# A helical minibinder against an ACT domain-containing protein

The starting design was a 91-residue minibinder whose two helices lay across the strands of an ACT domain-containing protein from the TACK group.

Target sequence, possibly a single domain of the protein: MINLLGVVARLTMDGKRYALITALGRDRPGLIAGLTTAVAEVGGNIEDLDEVVMRGVFVMNMLVSLEGSTSLDELRSHVVKRGEELGLKVEVYDPQEQGWMQ

Starting binder: MRRRRRRRRGRRAREDDDEEWLEDLIALFKRLFKRFKRAVKEFRRFARAGDREKARRERRRLMRLFAFMISVFKEIAEIAEELLERRERRS

Computed backbone of the complex, before any changes:
Amino acid sequence: MINLLGVVARLTMDGKRYALITALGRDRPGLIAGLTTAVAEVGGNIEDLDEVVMRGVFVMNMLVSLEGSTSLDELRSHVVKRGEELGLKVEVYDPQEQGWMQ
Amino acid sequence: MRRRRRRRRGRRAREDDDEEWLEDLIALFKRLFKRFKRAVKEFRRFARAGDREKARRERRRLMRLFAFMISVFKEIAEIAEELLERRERRS
């Protein structure tokens, strides 16, 4: 049986670069829209998105694919900055570089 | 937002807000763990049935739930440590 991280590694086999984005903070209107807009502004495409809101806590993750020229570092810098403006703690993971993929 | 709450009682109100935040994070973690356990059961069910498409879908869901739990756990640990340090300084 392949470990759970093996599925994420296979997503990069189609020539696209992928990123996992997580966000956490106090819930308020516009958080999903704000983060998804930031992703689109740097040329990211949202392949999957899930969120949970409970007791006023917002937590979200997204799988994002990048077309060609945008680097993971550019995506990270832009989305993290937008997250700070929204009151969110944002992390961006490269599925190939994170330990839980290995 | 937390800044608006501070304008009334500053330091003490912020500490009460941080404790409430921690409790909310723990409740969220418990909910995520329940979802994770359900997804493990669903994965096993589809794998036993030979339904590879649904088994792969549940495996992806497990990975996302795990990422949520790690993010929430890191925040729990940070807030809990800070609250303990504040109590030690005042004791």

From the binder's first helix, W21, L25 and L28 covered a largely nonpolar patch that included target L24, V52, V57 and V59. From the second, F68 rested on the strands and R64 paired with target D48, while K74, E75 and E78 formed salt bridges at target E91 and K89.

Every structure here was computed rather than measured, as was every gain, loss or lack of change. Each mutant was made from the template, meaning the best design up to that point, and all substitutions were in the binder.

## 1. Positions 24 and 31

The first mutant combined D to G at position 24 with R to Y at position 31. D24 had formed salt bridges with target R26 and R55, and R31 had rested on target M54. The pair was predicted to stabilize the complex and became part of the template. G24 only grazed the target, but Y31 covered target V52 and M54, so aromatic packing may have outweighed the lost charge pairs.

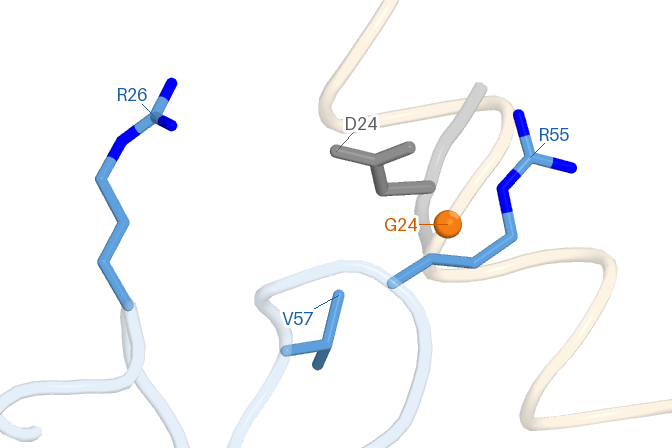
D to G at position 24, old residue gray and new orange, with target R26, R55 and V57 in blue. In every panel, a dashed line is a polar contact in that particular model; only those that persist from model to model count as bonds in the text.

## 2. Positions 25 and 68

L to W at position 25 came with F to R at position 68. L25 had touched target V57, and F68 had lain against target D50, V59, M60 and N61. Predicted binding was far weaker, and the template stayed. The binder could not be placed reliably; excess bulk or a partly buried charge may have been responsible.

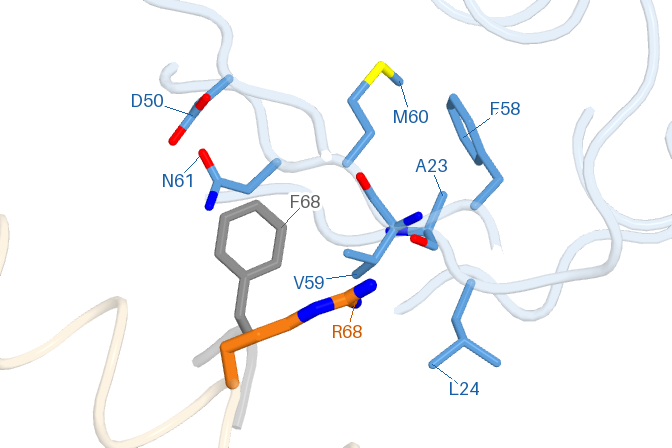
F to R at position 68, overlaid on the earlier pose, with target D50, V59 and N61.

## 3. Positions 27 and 68

A to N at position 27 and F to Y at position 68 altered a contact with target R55 and the ring over target V59. This mutant was predicted to bind more weakly and was dropped. Its placement was uncertain, leaving no contacts to explain the loss.

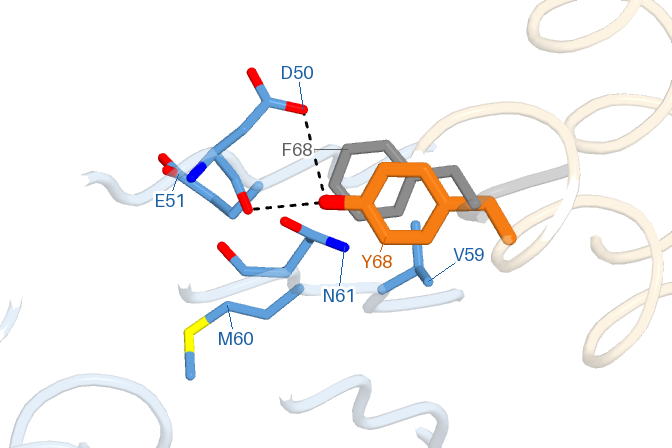
F to Y at position 68 near target D50, V59 and N61.

## 4. Positions 21 and 35

W to N at position 21 was paired with R to G at position 35. W21 had covered target L24, G25, R26 and V57, whereas R35 had no lasting partner. The substitutions were predicted to destabilize the complex greatly and were discarded. No dependable binding mode emerged. Asparagine probably could not replace the broad ring, and glycine may also have loosened the helix.

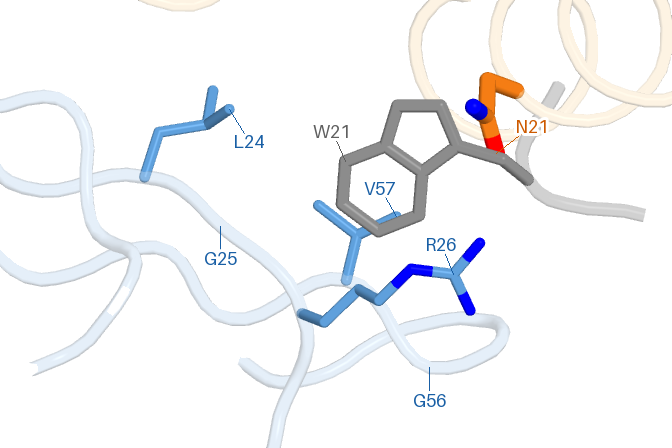
W to N at position 21 beside target L24, G25, R26 and V57.

## 5. Positions 21 and 68

W to G at position 21 and F to Y at position 68 changed the rings lying by target R26 and V59, respectively. Much weaker binding was predicted, so neither was kept. The binder again had no reliable placement. The drop exceeded that of mutant 3, which shared Y68, suggesting that W21 mattered.

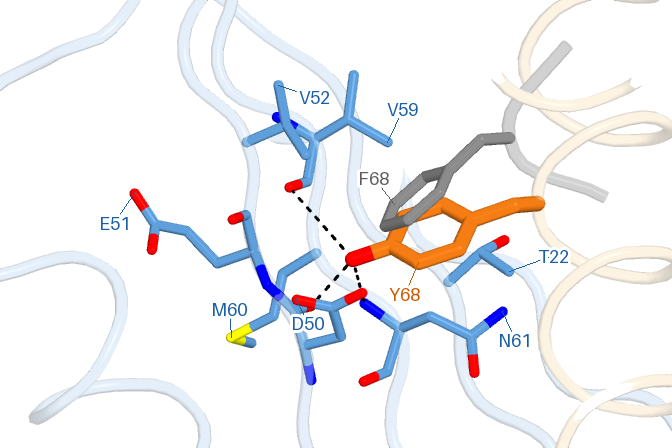
F to Y at position 68 among target T22, D50, V52, V59 and N61.

## 6. Position 66

F to K at position 66 replaced a residue with no consistent target contact. The mutant was predicted to bind more tightly and became the template. K66 also lacked a partner at this stage, but binder M63 now reached target W100. A small shift of the helix is possible, though no direct contact explained the gain.

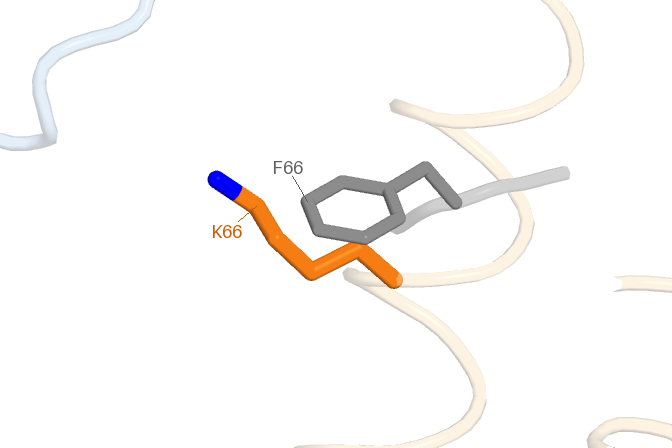
F to K at position 66, with no target residue near enough to draw.

## 7. Positions 17 and 25

D to N at position 17 accompanied L to Y at position 25. D17 had brushed target R26, and L25 had leaned on target V57. Together they were predicted to destabilize the complex severely, and the template was retained. No trustworthy arrangement was found. As in mutant 2, an aromatic ring may have been too large for position 25, although neither mutant tested that alone.

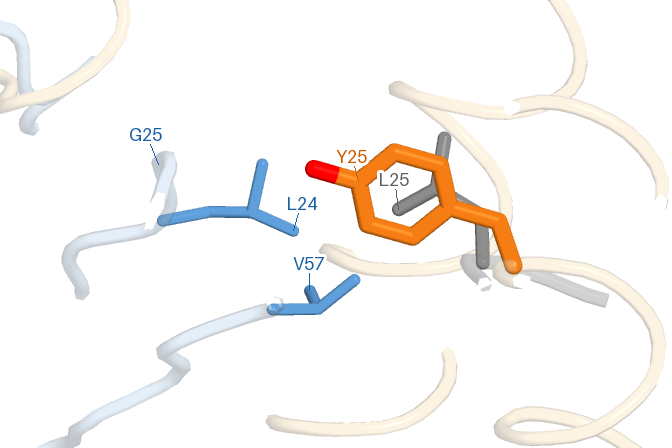
L to Y at position 25, overlaid on the earlier pose, with target L24, G25 and V57.

## 8. Position 32

L to Y at position 32 enlarged a side chain that had not steadily touched the target. This mutant was predicted to bind far more weakly and was set aside. Y32 reached target V59, and binder M63 and S71 gained contacts with target M101 and Y93, respectively. However, binder L25 lost target V57, and binder V72 lost target L24. The new ring may have competed with binder F68 for space over V59, displacing the helices.

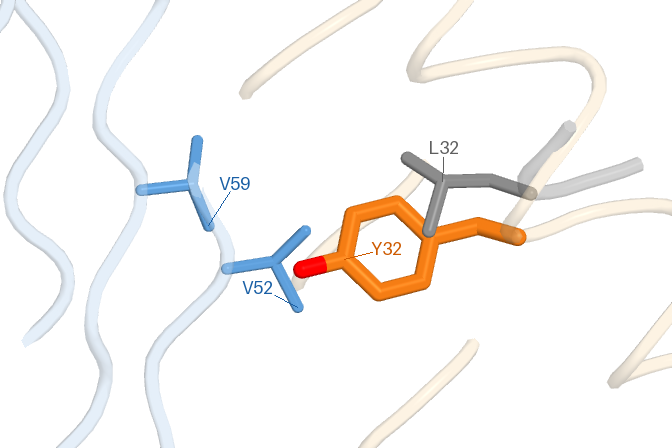
L to Y at position 32 with target V52 and V59.

## 9. Positions 63 and 68

M to L at position 63 was combined with F to G at position 68. M63 had touched target W100, and F68 had spanned target D50 to V52 and V59 to N61. Tighter binding was predicted, and both entered the template.

Binder L63 made only glancing contacts, while the G68 backbone hydrogen-bonded to target N61. Binder R60 and R64 gained salt bridges to target D48 and D50, respectively, and binder R59 met target V7, though binder L25 left target V57. Removing the ring plausibly let the helix settle nearer the acidic strand, but the two substitutions were not separated.

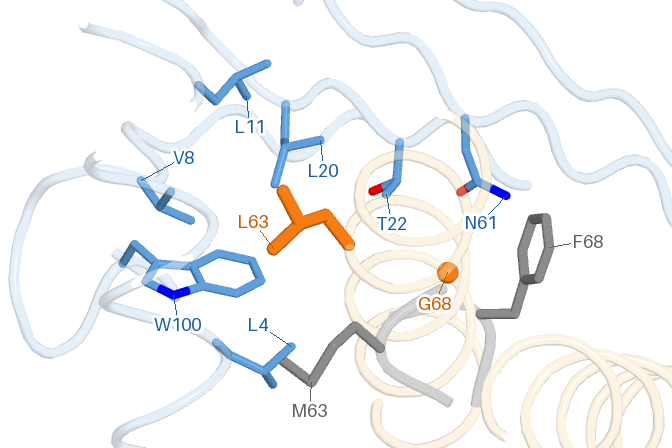
F to G at position 68 and M to L at position 63, with target L11, L20, T22, N61 and W100.

## 10. Position 59

R to Y at position 59 replaced an arginine that lay on target V7, close to target R10. The substitution was predicted to stabilize the complex and was carried forward. Y59 settled against target V8 and L11, binder R64 reached target L63, and binder A67 reached target L20. Tyrosine likely relieved repulsion between the positive charges while suiting the nonpolar face of the target helix.

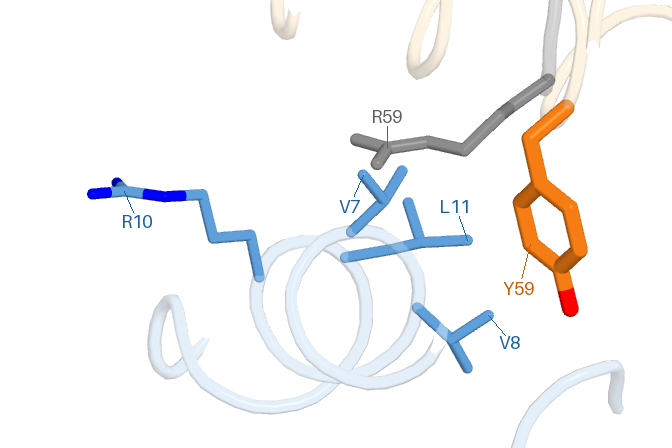
R to Y at position 59 beside target V7, V8, R10 and L11.

## 11. Positions 27 and 68

This mutant carried A to E at position 27 and G to A at position 68. A27 had skimmed target M54 and R55, and G68 had sat lightly by target T22 and N61. Predicted binding was about the same, so the template stood. E27 formed a salt bridge with target R55, A68 made only faint contacts, and binder R64 hydrogen-bonded to target N61. There appeared to be room for a methyl group at position 68.

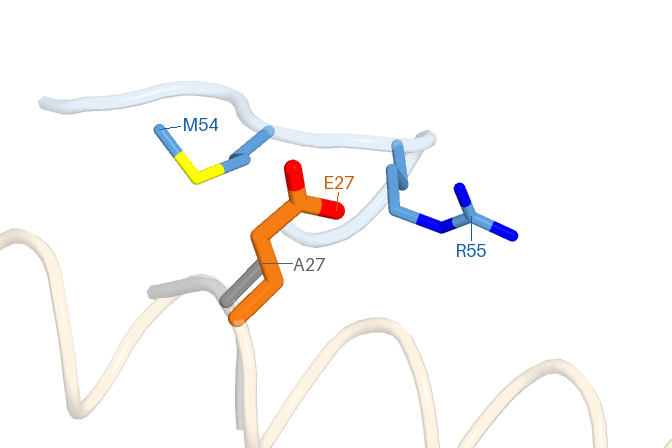
A to E at position 27 with target M54 and R55.

## 12. Positions 32 and 71

L to Y at position 32 was joined by S to I at position 71. L32 had no regular target partner, while S71 had hydrogen-bonded to target T22 and Y93. The mutant was predicted to bind more tightly and took over as the template.

Y32 covered target V52 and V59 and hydrogen-bonded to target N61. I71 spread across target T22, A23, L24 and E91, trading polar bonds for wider packing. The same tyrosine had been costly in mutant 8, when F68 was present, so G68 may have made room for it. I71 or the other intervening substitutions could also account for the reversal.

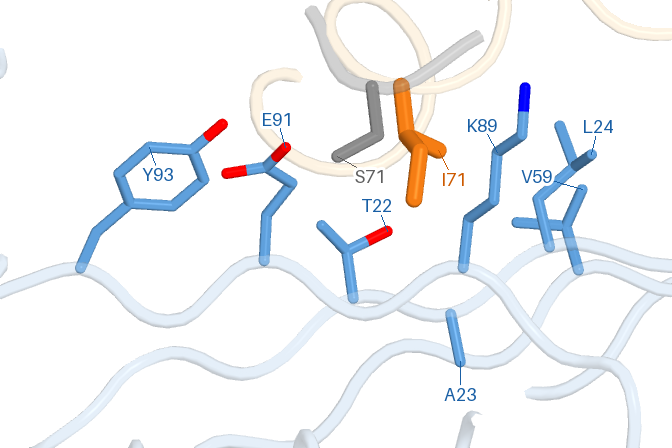
S to I at position 71 among target T22, A23, L24, E91 and Y93.

## 13. Position 21

W to F at position 21 shrank the ring lying on target L24, G25, R26 and V57. It was predicted to leave stability essentially unchanged and was not adopted. F21 kept target R26 and V57, while binder L25 and V72 picked up target L24, perhaps compensating for the smaller ring.

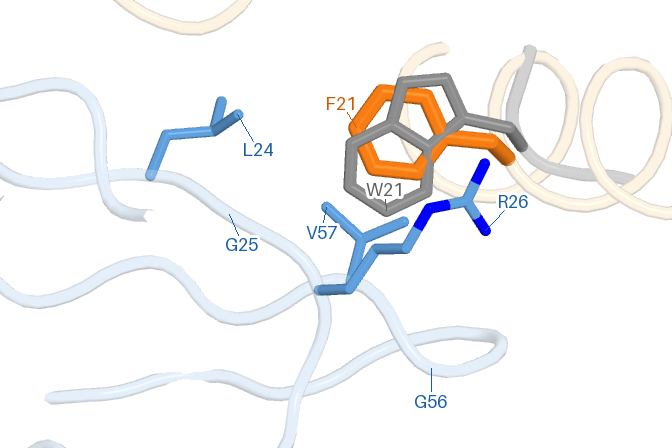
W to F at position 21 near target L24, R26 and V57.

## 14. Position 27

A to E at position 27 was tested alone, at a site that had just grazed target M54. Binding was predicted to be no tighter or weaker, and alanine stayed. E27 lay against target M54 and R55 and paired with the arginine's charge. Such a bridge may only repay the cost of shedding water.

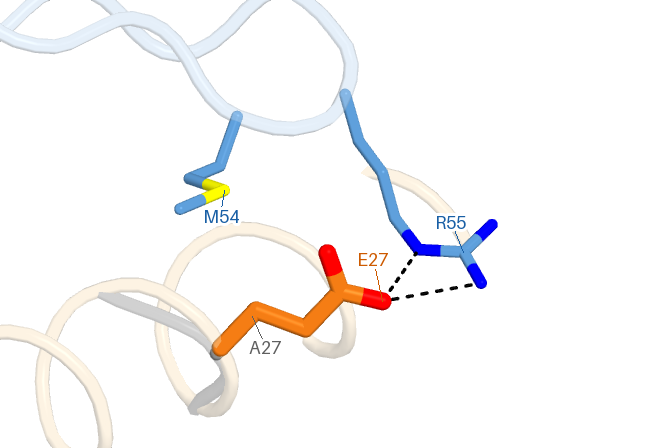
A to E at position 27 beside target M54 and R55.

## 15. Position 25

L to K at position 25 replaced a leucine in light contact with target L24 and V57. The substitution was predicted to destabilize the complex and was rejected. K25 did rest on target V57, but its charge was probably ill suited to these nonpolar surroundings.

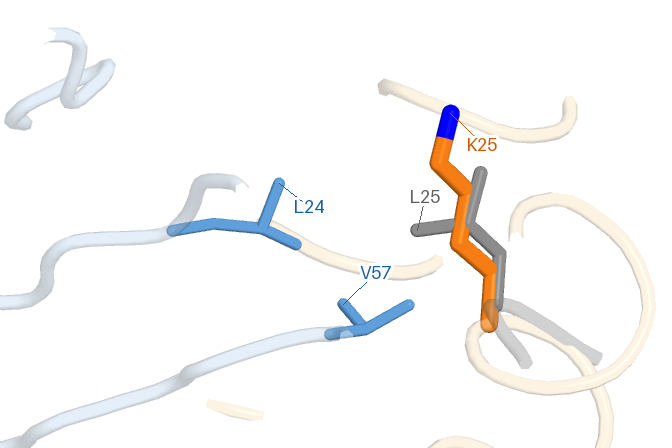
L to K at position 25 with target L24 and V57.

## 16. Position 36

F to R at position 36 changed a residue without a persistent target contact. The predicted effect was neutral, leaving the template as it was. R36 found no partner either, and a new contact between binder Y59 and target L4 brought no evident benefit.

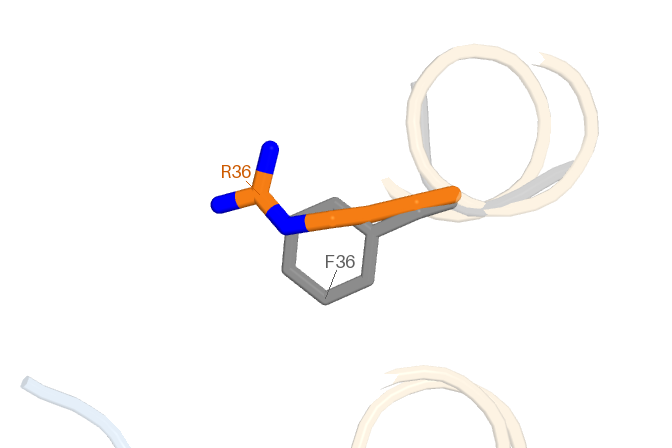
F to R at position 36, with no target residue within drawing range.

## 17. Positions 4 and 44

R to P at position 4 came with R to K at position 44; neither arginine had consistently met the target. Predicted stability hardly moved, and neither was kept. The new residues also made no lasting contacts. Proline was probably tolerated because it lay near the start of the helix.

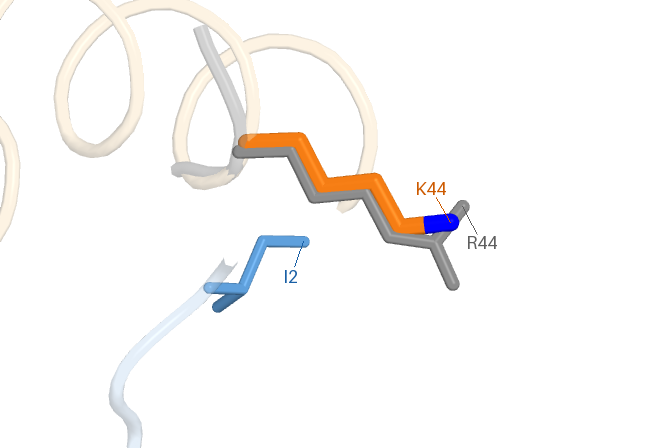
R to K at position 44 with target I2.

## 18. Positions 36 and 81

F to R at position 36 was paired with E to Q at position 81, both sites lacking steady target contacts. The mutant was predicted to bind about as tightly as the template, which remained. Neither new residue engaged the target, and binder K66 lost its packing against target M101 at no apparent cost.

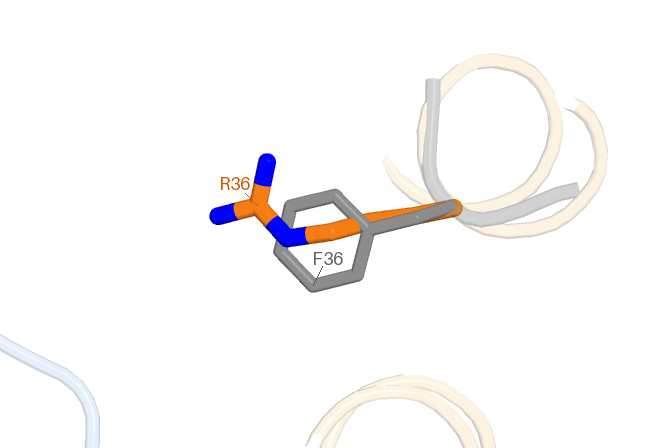
F to R at position 36, with no target residue close enough to show.

## 19. Positions 27 and 56

A to E at position 27 accompanied R to K at position 56. A27 had brushed target M54, while R56 had a salt bridge to target D14 and a hydrogen bond to target Y18. Little change in binding was predicted, and the template held. E27 paired with target R55, and K56 kept the bridge to D14 without the bond to Y18. Positive charge may have been enough at position 56.

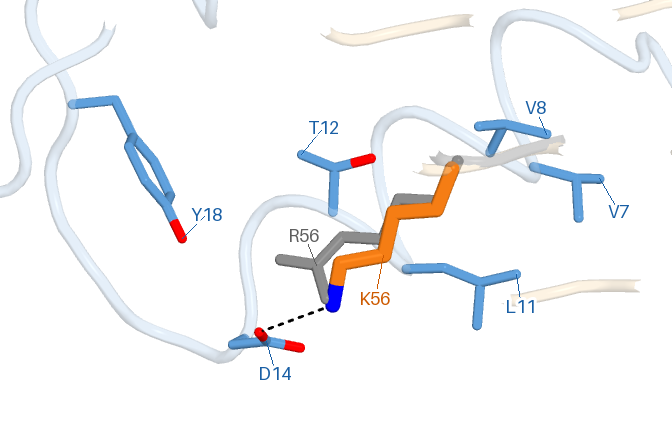
R to K at position 56 near target L11, D14 and Y18.

## The final design and what the target favors

Mutant 12 was the best design overall and was predicted to bind far more tightly than the start. It carried G24, Y31, Y32, Y59, L63, K66, G68 and I71.

Final binder: MRRRRRRRRGRRAREDDDEEWLEGLIALFKYYFKRFKRAVKEFRRFARAGDREKARREYRRLLRLKAGMIIVFKEIAEIAEELLERRERRS

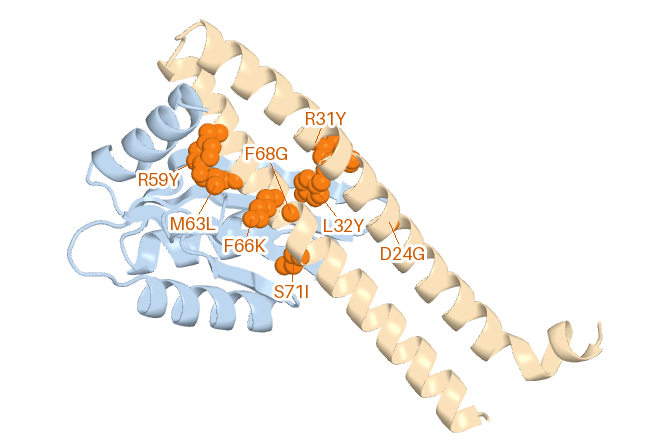
The final complex, with the target pale blue, the binder pale orange and side chains that differ from the start as orange spheres.

On the binder's first helix, the predictions favored nonpolar and aromatic cover for the target's strands. That meant tryptophan or phenylalanine at position 21 against target R26 and V57, with L28, Y31 and Y32 over the patch around target V52, M54 and V59. Y32 was favored only in a design that also had G68 and I71.

On the second helix, they favored glycine or alanine at position 68 by target N61, isoleucine at 71 over target T22 to L24, and tyrosine at 59 on target V8 and L11. Binder L63 and K66 ended up against target W100 and M101. Complementary charges bordered this surface: binder R56, R60 and R64 faced target D14, D48 and D50, binder K74 met target E91, and binder glutamates met target R55 and K89.

The predictions argued against lysine at position 25, arginine at 59 and Y32 alongside F68. Paired substitutions suggested, less firmly, avoiding large rings at 25, arginine or tyrosine at 68, and loss of the ring at 21. An extra salt bridge from position 27 brought no predicted gain.